The site on this XRE family transcriptional regulator from Roseobacteraceae poses a problem of mixed chemistry. Aromatic and aliphatic side chains lie beside arginines and acids, and a binder has to cover the greasy surface without burying an unpaired charge.

The target's sequence: MSRSEVPECDLIFLHPIRSSEFRAWFAPAFAAWLRERFATPEQVAAAFGVRNSTAWAWWNGENRASGDAVARAFLAFPDAVAWFMDQWEGR

The starting design, a three-helix minibinder of 73 residues: MSEKNEELADNLIYLHMRVLYKLKKNGKLSEKEKRIIAEKAIDLVAKVEDNPEATIEEREEVISLLVLILKAI

All structures and changes in binding here are predictions, not measurements. Each design adds swaps to the reference, meaning the best design so far, initially the starting one. Residues belong to the binder unless marked as the target's.

Suppose D10->F and E33->R were present. Would the binder become a poorer one? No, it is predicted to be about as good as before. F10 gives up salt bridges to target R23 and R64 but packs against both, along with target F22 and F26. R33 leaves target C9 to pair with target D10. Gains and losses may cancel, and the reference stays.

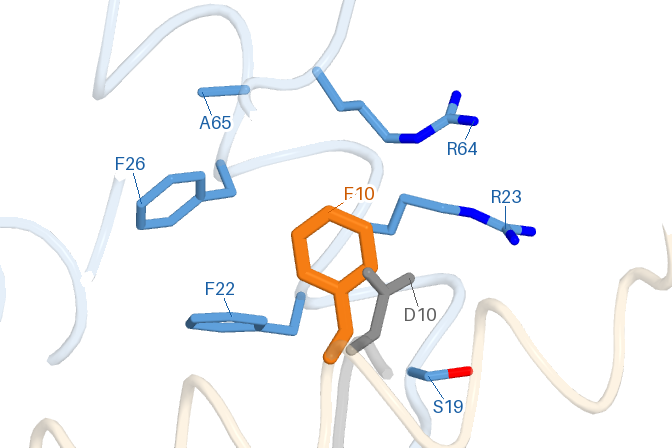
D10->F near target F22, R23, F26 and R64, with the old side chain gray, the new one orange and target residues blue. These views use one predicted model apiece and draw its polar contacts as dashes; the text goes by what most predictions agree on, which may be fewer bonds.

What do E6->F, S30->K and E61->D do to binding? Nothing notable is predicted, so none is kept. F6 loses a salt bridge to target R23, and loop position 30 stays clear of the target. The shorter D61 loses its bridge to target R64 but still hydrogen-bonds to the backbone of target G67. Neither bridge seems essential here.

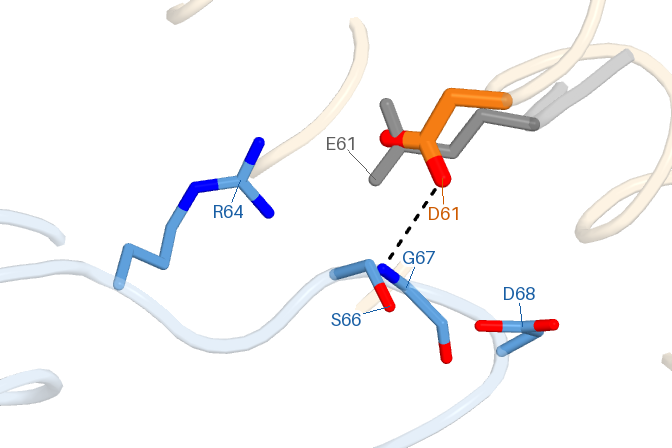
E61->D beside target R64, S66, G67 and D68.

Do N11->K, Y14->M and E33->W make the binder weaker? Yes, weaker by prediction, with no reliable placement, and the swaps are dropped. N11 hydrogen-bonded to the backbone of target I17, Y14 lay against target I17, F22 and W88, and E33 touched target C9. Losing a ring among aromatic partners is a plausible cost, though no swap is isolated.

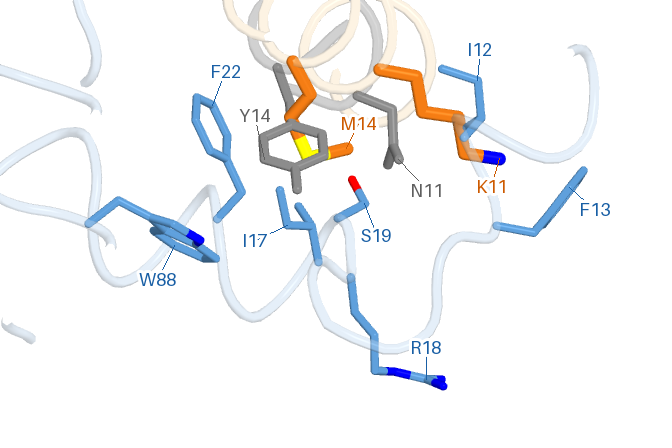
Y14->M and N11->K near target I17, F22 and W88.

What outcome is expected from N11->T, I13->F and Y21->R? Binding is likely impaired relative to the reference, which stands. The variant's position is uncertain, leaving only the old contacts to reason from. Besides the change at N11, a ring may crowd the space I13 filled against target F22, R64 and G67, and arginine may poorly replace Y21 on nonpolar target V81, A82 and M85.

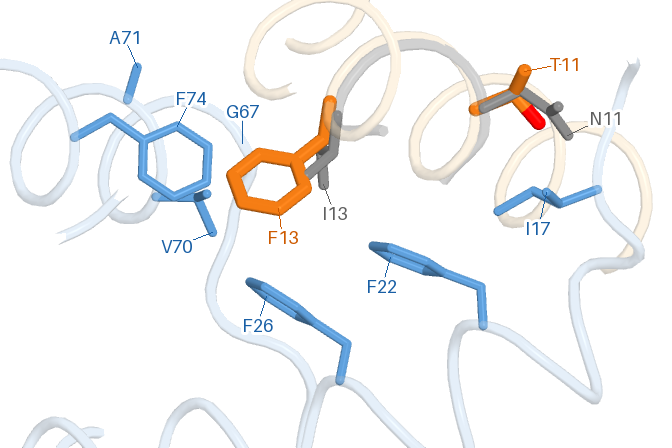
I13->F and N11->T, laid onto the earlier design's pose, near target I17, F22, F26 and G67.

Is the variant with M17->R and E33->D likely to gain or lose affinity? It is likely to lose affinity, and is set aside without a trustworthy model of the complex. M17 nestled among target F74, F84 and M85, where a charge would be costly to bury. That seems a likelier cause than shortening the acid beside target C9.

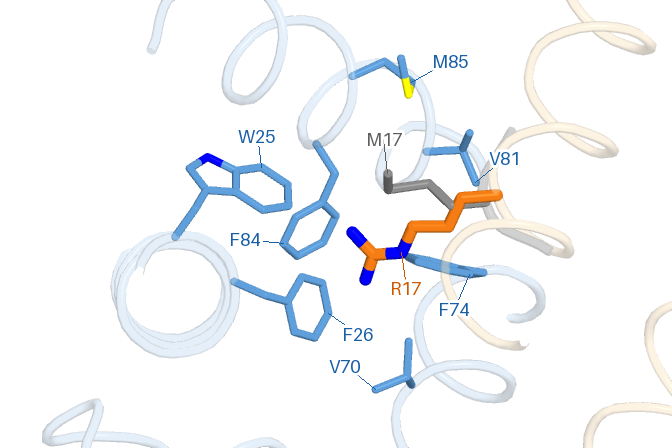
M17->R, laid onto the earlier design's pose, among target F74, F84 and M85.

Is binding lower or higher after N11->V and K40->R? Predicted binding is far higher, and this design becomes the reference. V11 loses the hydrogen bond to target I17 and only grazes that residue. R40 trades packing on target L14 for a brush with target P16, while M17 loses target F84. These thinner contacts do not explain the gain.

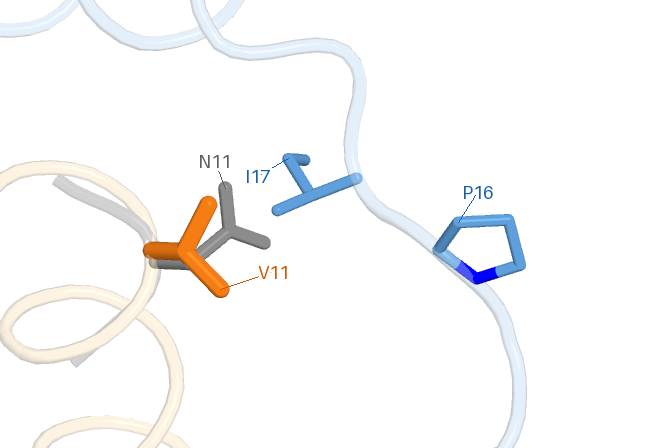
N11->V beside target P16 and I17.

Suppose E58->D, E61->D and I63->V were introduced. Would the binder become poorer? Yes, far poorer in the prediction, with no settled binding mode, so the reference holds. Only E61 had steady contacts, at target R64 and G67, and D61 appeared earlier without evident harm. The swaps together may unsettle helix 3, since aspartate and valine favor helices less than the residues they replace.

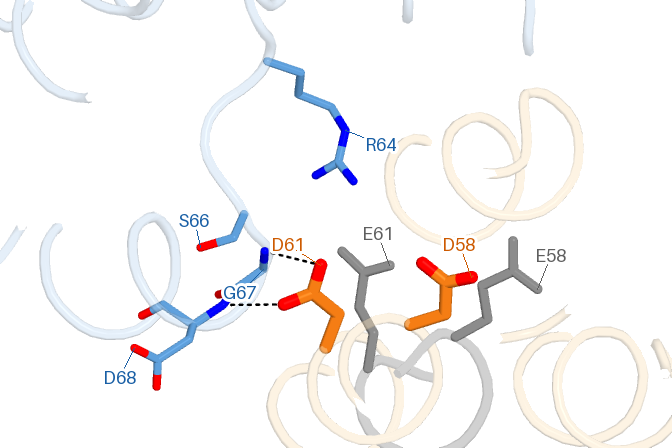
E61->D and E58->D near target R64, G67 and D68.

What do K24->V, I36->F and I37->R do to binding? They are predicted to weaken it greatly and are discarded. No dependable pose emerges. Valine cannot make K24's side-chain hydrogen bond to the backbone of target P78. Both isoleucines packed against target F13, and I36 against target L14 too, a greasy patch that may take extra bulk or charge badly.

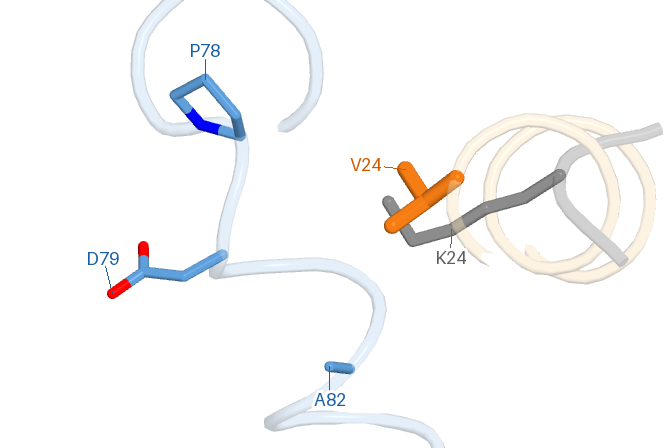
K24->V near target P78, D79 and A82.

Do I13->F, K24->S and I36->E make a weaker binder? Yes, a much weaker one is predicted, its docking unresolved, and nothing carries forward. In the reference, I13 fits among target F22, R64, G67, V70 and F74, so a ring again risks crowding. Serine may also fall short of target P78, and E36 puts charge where isoleucine met target F13 and L14.

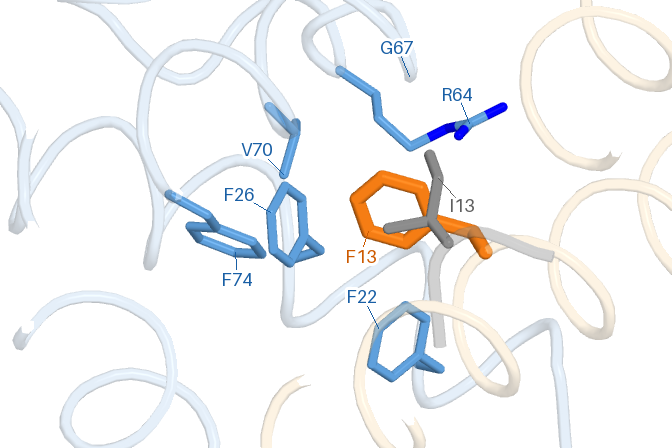
I13->F among target F22, R64, G67, V70 and F74.

What is the expected outcome of L15->E, E33->F and I36->L? Binding is likely much impaired relative to the reference, which is retained. L15, E33 and I36 all touched target F13. An acid replacing leucine against that ring is one suspect, but with no credible placement the effects cannot be separated.

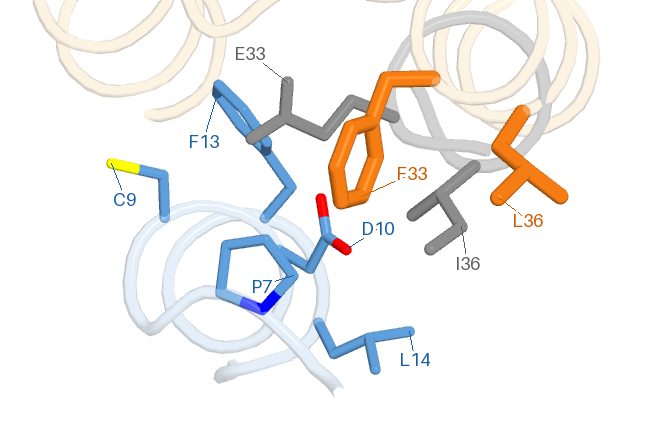
E33->F and I36->L, laid onto the earlier design's pose, near target D10, F13 and L14.

Should E60->K, E61->D and L68->H gain or lose affinity? They are likely to gain it, and all join the reference. D61 gives up the bridge to target R64 but hydrogen-bonds to the backbone at target G67 and D68. H68 packs against target A71, which leucine only skimmed, S64 gains a hydrogen bond to target D68, and K60 has no lasting contact. Helix 3 may sit better, though D61 cannot take the credit, having also appeared in neutral and poorer designs.

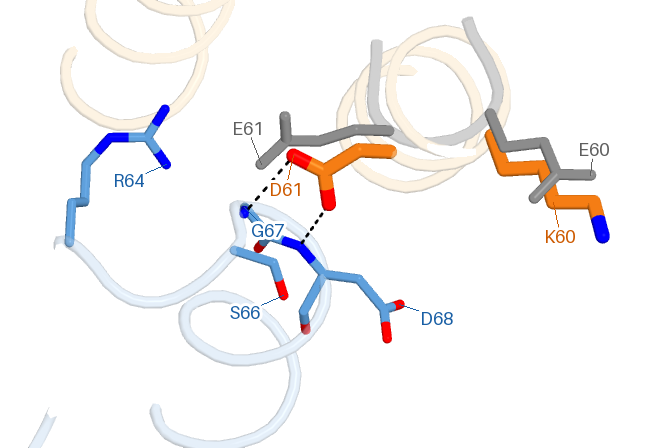
E61->D and E60->K near target R64, S66, G67 and D68.

Is binding lower or higher after R18->M and E33->M? It is computed to be lower, so both are left behind. R18 packed against target I12, F13 and M85 while pairing with target E89. M18 retains target I12 and M85 but loses the rest, and M33 exchanges target F13 for target V6. Arginine may suit position 18 because it offers both a greasy stem and a charged tip.

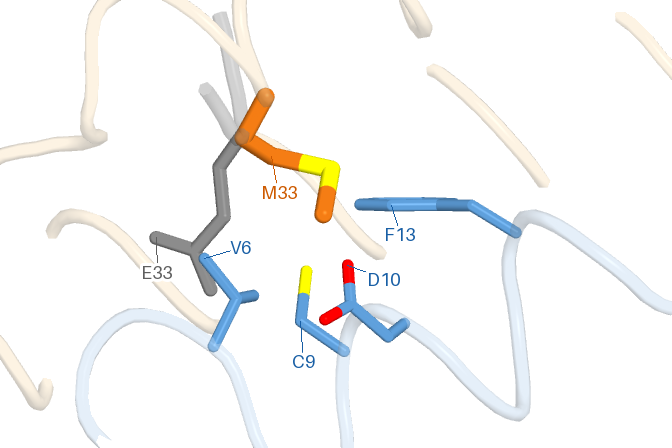
E33->M near target V6, C9, D10 and F13.

Suppose the binder carried E7->K, Y21->R and I37->V. Would it be poorer? Yes, poorer as modelled, and the reference is unchanged. R21 gains a salt bridge to target E89 but lets go of target V81 and A82. V37 loses target F13, while K7 still rests on target S19. The new charge pair apparently cannot make up for the lost nonpolar packing.

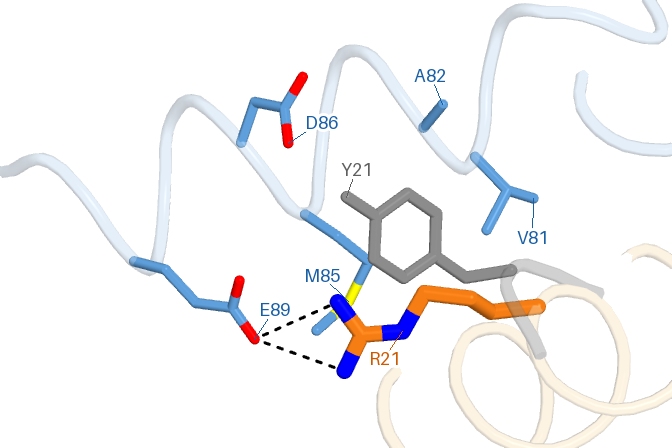
Y21->R near target V81, A82, M85 and E89.

What do E3->D, D10->S and I36->V do to binding? They strengthen predicted binding and enter the reference. S10 surrenders bridges to target R23 and R64, but D3 now pairs with target R23, which E3 hardly reached. E6 packs against both arginines, and E7 hydrogen-bonds to target S19. V36 leaves target D10 and L14, just grazing target I12. The gain may come from the start of helix 1 taking over the polar contacts.

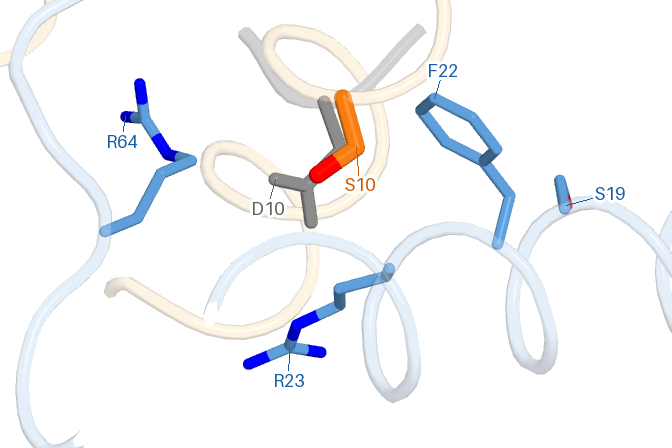
D10->S near target S19, F22, R23 and R64.

Do E6->W, Y14->W and S64->N make the binder weaker? Yes, it is expected to be far weaker, with no convincing pose, and they are not adopted. Tryptophan cannot keep E6's salt bridge to target R64, and may be too large for Y14's place among target L14, F22 and W88. S64 had only a glancing contact with target D68.

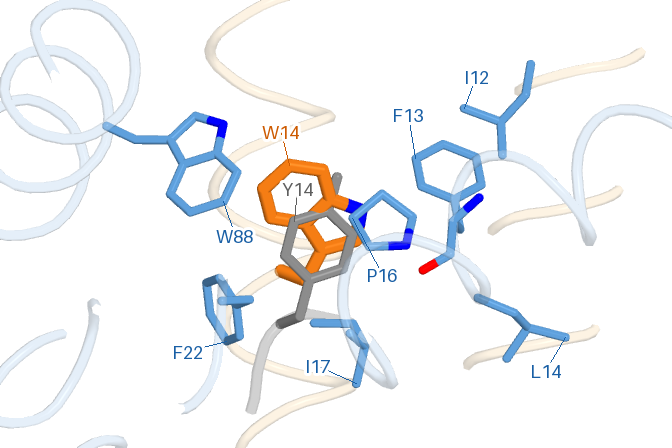
Y14->W near target L14, I17, F22 and W88.

What outcome is expected from E7->S, V36->N and D61->Y? Binding is likely to be severely impaired relative to the reference, which remains in place. The binding geometry is unclear, but both acids had polar partners to lose. E7 hydrogen-bonded to target S19 and S20 and paired with target R23, while D61 engaged target R64 and the backbone of target G67. V36 scarcely met the target.

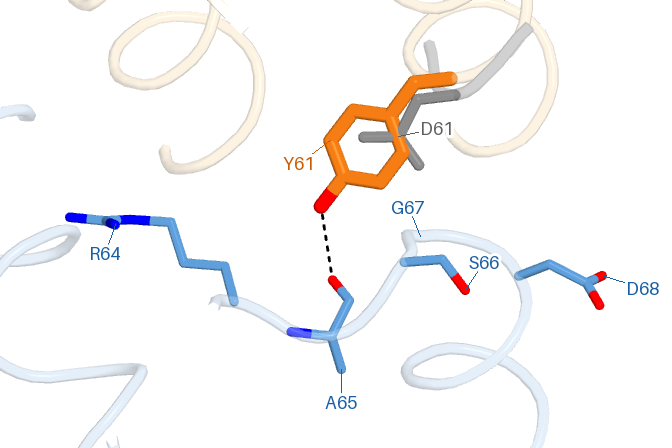
D61->Y near target R64, S66, G67 and D68.

The best design overall carries E3->D, D10->S, N11->V, I36->V, K40->R, E60->K, E61->D and L68->H. It is predicted to bind far better than the start, with a confidently modelled interface.

Its sequence: MSDKNEELASVLIYLHMRVLYKLKKNGKLSEKEKRVIAERAIDLVAKVEDNPEATIEERKDVISLLVHILKAI

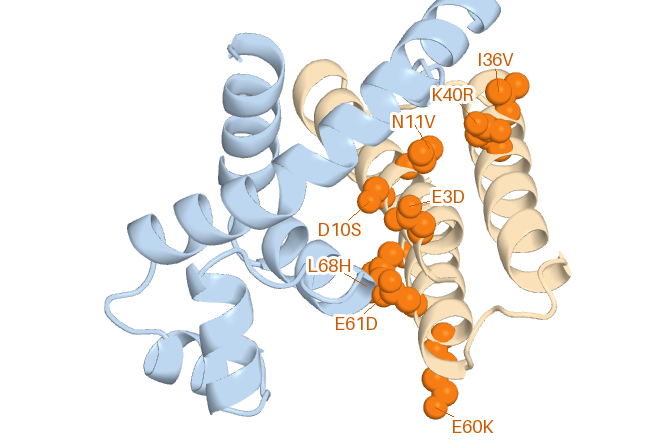
The final complex, with the target pale blue, the binder pale orange and side chains that differ from the start as orange spheres.

The predictions favor a nonpolar core on helix 1: I13 and Y14 against target F22, M17 and L20 against target F74, and Y21 across target V81, A82 and M85. R18 lies at its edge, and L15 and I37 cover the target's greasy N-terminal stretch. Around this core they favor acids at 3, 6 and 7 facing target R23 and R64, a small residue at 10, and D61 and H68 beside target G67, D68 and A71. V11 with R40 gives the largest predicted gain, for reasons the contacts leave open.

The predictions argue against charge at 15, 17, 21, 36 or 37, larger rings at 13 or 14, and losing the acid at 7 or 61. Because swaps always came in groups, these preferences are inferences about individual positions. Extra salt bridges alone are not favored: the modelled gains all come with the nonpolar core of helix 1 left in place.